# Designing a Minibinder Against a NinX Family Phage Protein

The binder covered a protruding loop and a neighbouring patch on the target, a NinX family phage protein from Chromobacterium haemolyticum. This surface offered hydrophobic side chains and backbone groups, bordered by charged residues. All structures and binding effects described here were predicted by computer, and none was measured experimentally.

Target sequence: MEMNGIETPTLTGAALDYAVAVASGQKNPQPGLDGGCVVSHGHTLHRFCPSTEWAHGGPLLDKFAVSVTPLSDAQWRAEEFITHETALGDEYLVATMRCIVMAELGQIVKVPEQLCRRDST

Starting minibinder, 91 residues: MTRREKVRMLLAMVESGDLDVEESKEAILDVVDYAMERAAGDPEMMEHLRRLRYLAGRFFDALAAGDEDLAEEIMEQMDEVHESIREVKRR

The predicted pose of the binder on its target:
């Protein structure tokens, strides 16, 4: 599986979800058939969408102690407690998930090429 | 936001009842304890996390006491620990 190095502050969508899966220790994160990120639960693959779904992202906020400050109507700043790494995003979960990735994996992360490609969605 | 501005905001939240210091302290120490569990095989990281745990506990105690100067001083000390943690993670 070919991997691209991506700047963490620019991660969005499935690429961000994949990076979060790696940072949070999810099992077997990989591209799904429809271009999203999937993870293993037992022998079943499930969509993992922490950057857009509160059911997936919310529990991670408890584990990493991420604080959030609105900078404007359309921008959020997140800060992770252990490392004080920060990230920005145009959505609450995007900012917080980038922040977790920054804290755990750093400035550049390796993401499968299939999740980095622009497509018509 | 400066350290002083952050401390003043947190003290105002304690006074207004928007921040429960004891619940917040417990939550933060639980996060540090979880990080320490993951760092059990890394004595350098463990040393920094133990110091962070100690300073974080004192930080919330200073907030509970309304001691702005002490809270700011402890925040400065925690900033140094956070940088050390980032340096260890970069290796």

The binder's helices 2, 3 and 4 gathered around the target's loop residues Phe81, Ile82 and Thr83, while helix 2 also reached the target's Lys63, Phe64, Ala65 and Glu104. Each round made an edit to the best binder so far, called the reference.

## Round 1: Lys89Asp

Lys89, on binder helix 4, rested against the target's Thr83. Changing it to aspartate was predicted to be very harmful. No reliable bound arrangement emerged, perhaps because the short acid lost lysine's reach and brought negative charge near the target's Glu104.

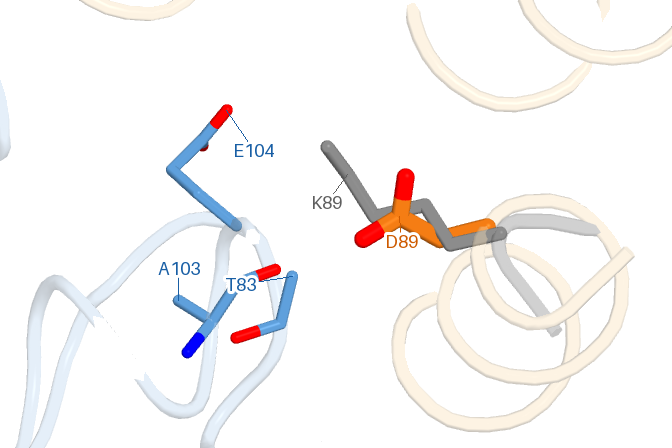
Lys89Asp, overlaid on the reference pose, with the old side chain gray, the new one orange, and target Thr83, Ala103 and Glu104 blue. Here and below, any dashes link polar atoms that lie close in one sampled model; the description keeps to bonds found in a majority of the models.

## Round 2: Arg86His

The binder's Arg86, also on helix 4, hydrogen-bonded to the backbone of target Thr83 and lay against Thr83 and Glu85. With histidine there, the design was expected to be a weaker binder. Its placement became uncertain, and the shorter ring may have been unable to span the same distance.

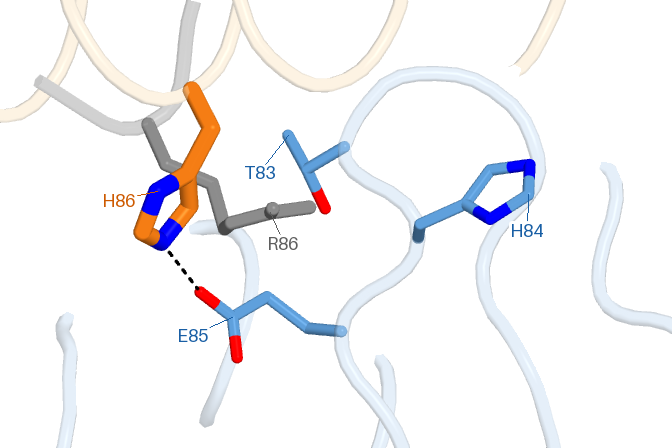
Arg86His beside target Thr83, His84 and Glu85.

## Round 3: Leu49Phe

Leu49, on binder helix 3, only grazed the target's Ile82. Phenylalanine was predicted to do considerable harm. The complex could not be modelled with confidence, possibly because the ring crowded the binder's helices or the target loop.

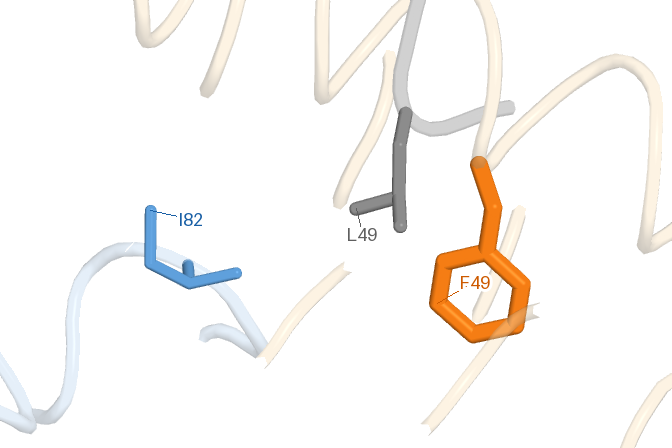
Leu49Phe near target Ile82.

## Round 4: Ile28Glu

On binder helix 2, Ile28 lay against the ring of target Phe81. The glutamate variant was expected to be a much weaker binder. It found no convincing position, consistent with the cost of pressing a charge onto a hydrophobic surface. The starting design remained the reference.

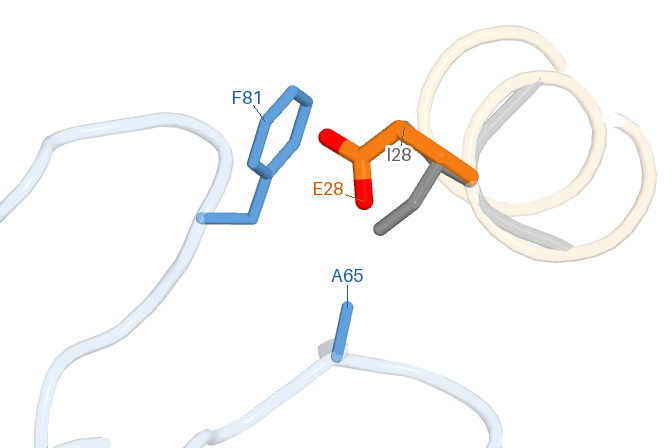
Ile28Glu, overlaid on the reference pose, with target Ala65 and Phe81.

## Round 5: Ala56Thr

Ala56, on binder helix 3, scarcely reached the target's Phe81. Threonine was predicted to be very helpful, and this variant became the reference. Thr56 now sat against Phe81, as did the binder's Met78, and the binder's Val31 gained contact with target Lys63. The slightly larger side chain probably filled a gap beside the ring.

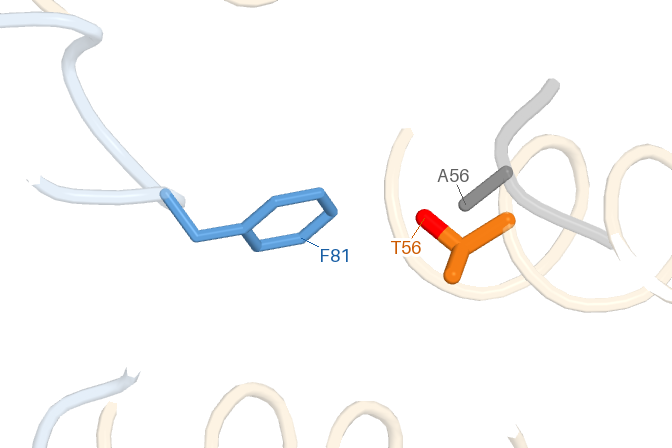
Ala56Thr beside target Phe81.

## Round 6: Ala35Val

The small Ala35, on binder helix 2, touched target Ile82. Valine was expected to make a far weaker binder. No dependable binding position was found, which suggested that there was too little room for a branched side chain.

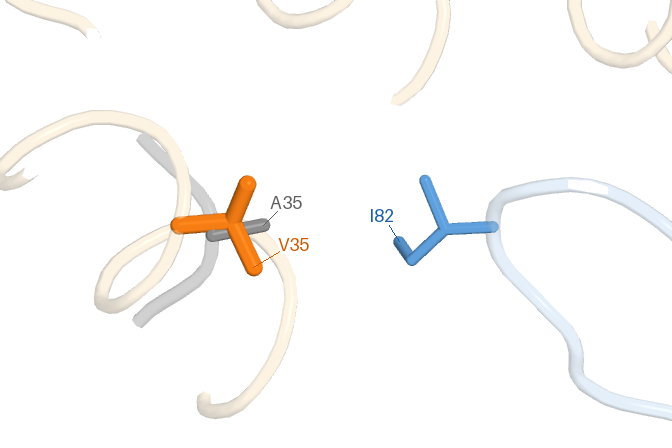
Ala35Val, overlaid on the reference pose, with target Ile82.

## Round 7: His82Arg

The binder's His82, on helix 4, contacted the target's Phe81, Ile82 and His84, with hydrogen bonds to His84 and to the backbones of Phe81 and Ile82. Arginine was predicted to be helpful and joined Thr56 in the reference.

Arg82 kept the backbone bond to target Phe81 and lay along Ile82, Thr83 and His84, while the binder's Ala35 loosened from target Ile82. The long side chain's fit along the loop, or its positive charge, may have outweighed the lost hydrogen bonds.

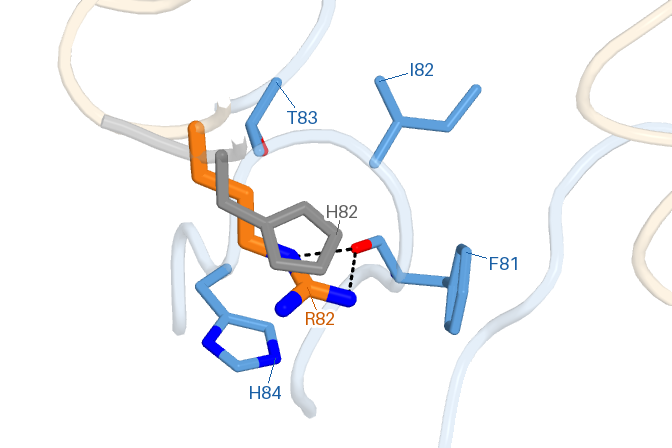
His82Arg with target Phe81, Ile82, Thr83 and His84.

## Round 8: Arg82Asn

Asparagine replaced the binder's Arg82, which had run along the target loop and bonded to its backbone. The result was expected to be a much weaker binder. It could not be placed reliably. Although asparagine can form hydrogen bonds, it probably offered less packing surface than either arginine or histidine.

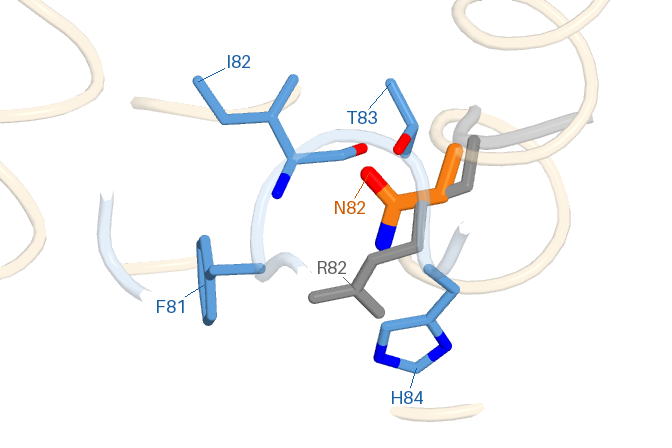
Arg82Asn, overlaid on the reference pose, with target Phe81, Ile82, Thr83 and His84.

## Round 9: Ala27Ser

Ala27, on binder helix 2, made no consistent contact with the target. Serine was predicted to be harmless but was not retained. It also stayed clear of the target, which likely explained the lack of effect.

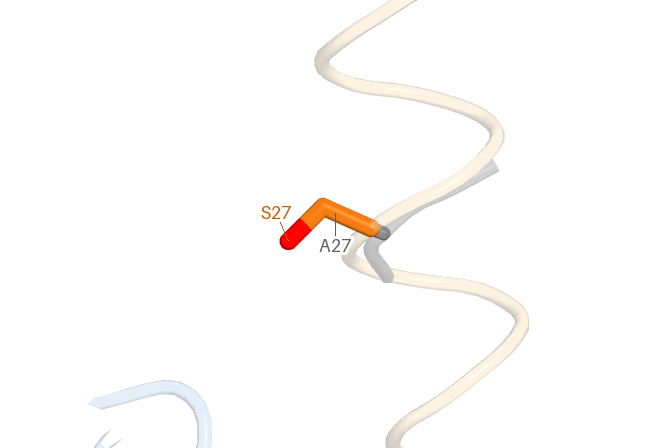
Ala27Ser, with no target residue near enough to show.

## Round 10: Ile28Leu

The binder's Ile28, still against target Phe81, was changed to its isomer leucine. Predicted binding was about the same, and the reference stood. Leu28 preserved the contact, while the binder's Val31 and Tyr34 picked up target Ile82 and Phe64, respectively. Taken with the glutamate result, this suggested that hydrophobicity mattered more here than branching.

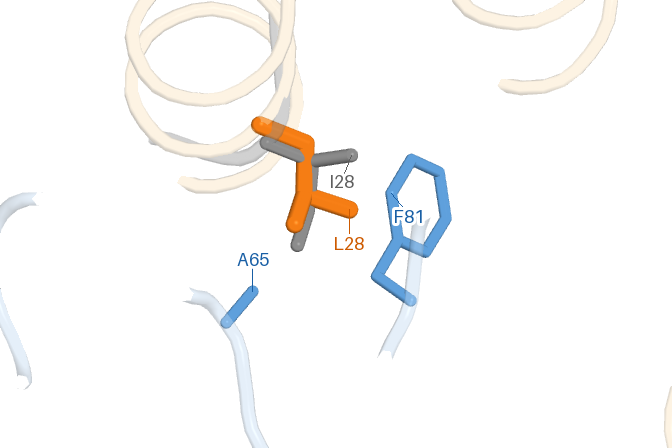
Ile28Leu with target Ala65 and Phe81.

## Round 11: Arg86Gln

In the reference, the binder's Arg86 bonded to the backbone of target Thr83 and leaned on Glu85. Glutamine was predicted to be harmful. It kept the backbone bond and hydrogen-bonded to Glu85, but the binder's Arg82 and Ile85 lost their packing against target Thr83 and Ile82, respectively. As with histidine, the cost may have come from giving up a long, positive side chain beside an acid.

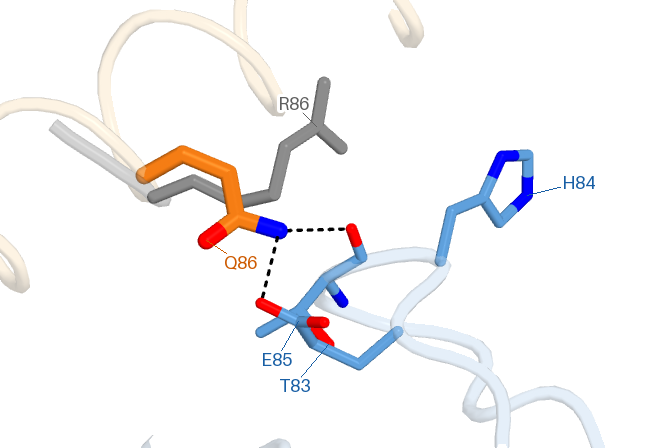
Arg86Gln beside target Thr83, His84 and Glu85.

## Round 12: Leu52Met

Leu52, on binder helix 3, sat against target Ile82. The methionine variant was expected to be neither a stronger nor a weaker binder, and leucine stayed. Met52 only brushed Ile82. The binder's Tyr34 and Lys89 gained contact with target Phe64 and Ala103, while its Val32 and Ile85 parted from target Phe81 and Ile82. These shifts apparently cancelled out.

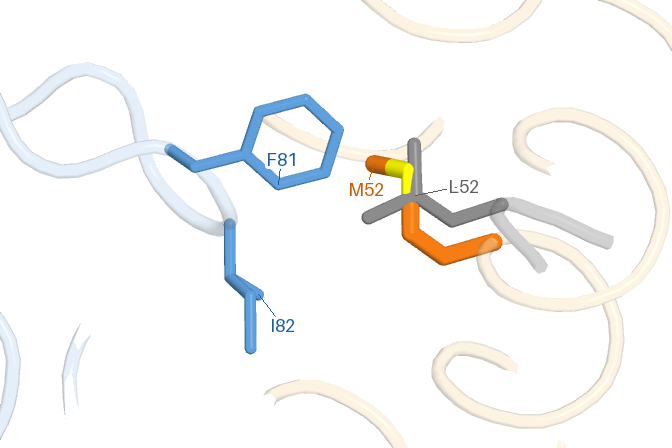
Leu52Met near target Phe81 and Ile82.

## Round 13: Ala35Pro

By now, the binder's Ala35 only skimmed target Ile82. Proline was predicted to be highly damaging. It made no steady target contact, and the binder's Ile85 lost Ile82, although the binder's Tyr34 gained a hydrogen bond to the backbone of target Ser24. Proline lacks a backbone amide hydrogen and probably distorted helix 2; like valine, it is also bulkier than alanine.

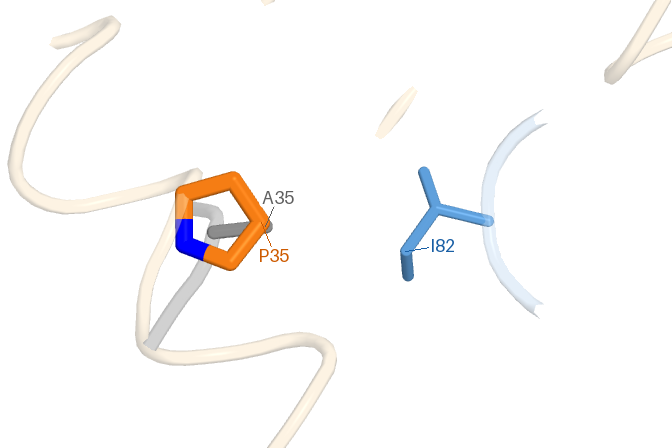
Ala35Pro near target Ile82.

## Round 14: Arg82Glu

This edit reversed the charge of the binder's Arg82, which bonded to the backbone of target Phe81 and covered Ile82 through His84. A far weaker binder was expected. No trustworthy complex emerged. Glutamate cannot donate arginine's hydrogen bond, and the target's Glu85 may have repelled it.

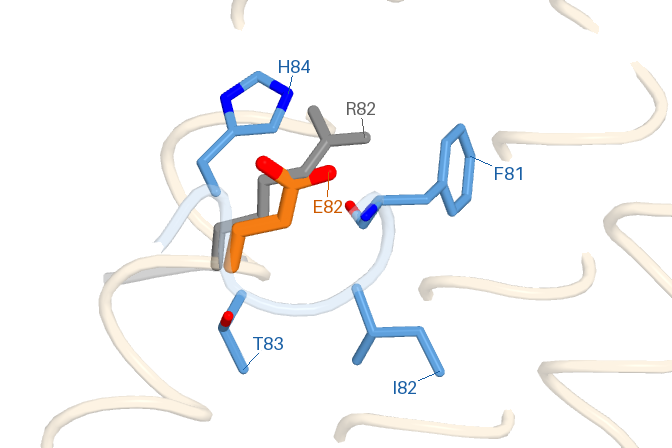
Arg82Glu, overlaid on the reference pose, with target Phe81, Ile82, Thr83 and His84.

## Round 15: Val31Leu

Val31, on binder helix 2, nestled against target Lys63, Phe64 and Ala65. Leucine was predicted to be very harmful. It touched the same residues, so the contacts did not explain the loss, though its extra bulk may have strained the fit.

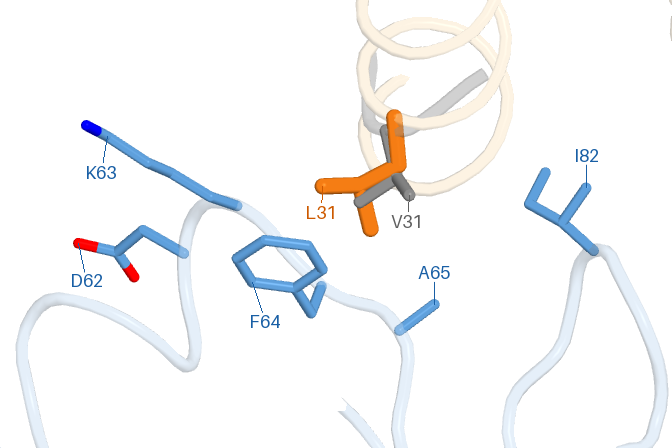
Val31Leu with target Asp62, Lys63, Phe64, Ala65 and Ile82.

## Round 16: Met78Phe

Met78, on binder helix 4, flanked target Phe81. With phenylalanine, the design was expected to be a much weaker binder. The Phe81 contact persisted, and the binder's Arg82 even gained a hydrogen bond to target His84. The contacts left this outcome unexplained, but a rigid ring may have fitted less easily than flexible methionine.

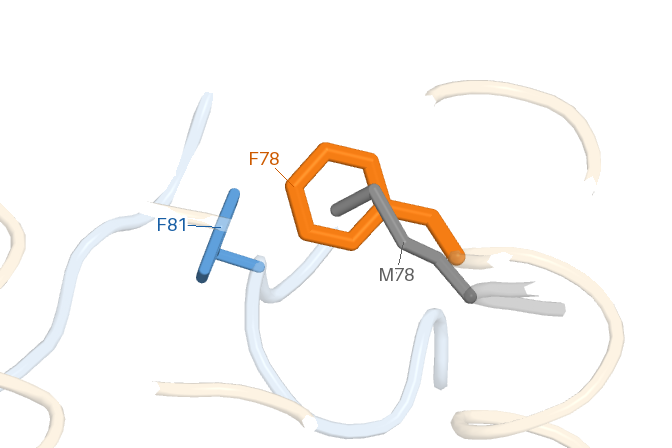
Met78Phe beside target Phe81.

## The Final Design and What the Target Wanted

The best design carried Ala56Thr/His82Arg and was expected to be a far stronger binder than the start, with a confidently modelled interface.

Final sequence: MTRREKVRMLLAMVESGDLDVEESKEAILDVVDYAMERAAGDPEMMEHLRRLRYLTGRFFDALAAGDEDLAEEIMEQMDEVRESIREVKRR

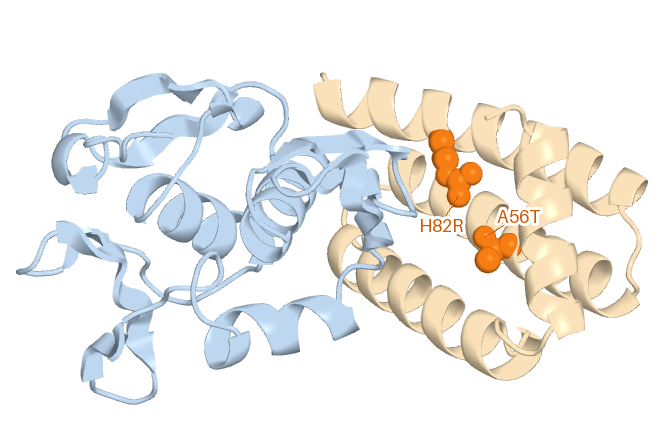
The final complex, with the target pale blue, the binder pale orange, and the Ala56Thr/His82Arg side chains as orange spheres.

The predictions favored a snug, mostly hydrophobic cradle around the target's Phe81 and Ile82, built from the binder's Ile28, Val32, Leu52, Thr56, Met78 and Ile85. Threonine suited position 56 much better than alanine, while leucine at 28 and methionine at 52 were tolerated. On the neighbouring patch, valine was preferred to leucine at binder position 31. The binder's Tyr34 met target Lys63 and its Arg38 formed a salt bridge with target Glu104, though neither was edited.

Along binder helix 4, the predictions favored long, positive side chains: Arg82, Arg86 and Lys89 hydrogen-bonded to the target backbone at Phe81, Thr83 and Ala103, respectively. They disfavored shorter or acidic replacements there, an acid at binder position 28, phenylalanine at 49 or 78, and valine or proline in place of the small Ala35.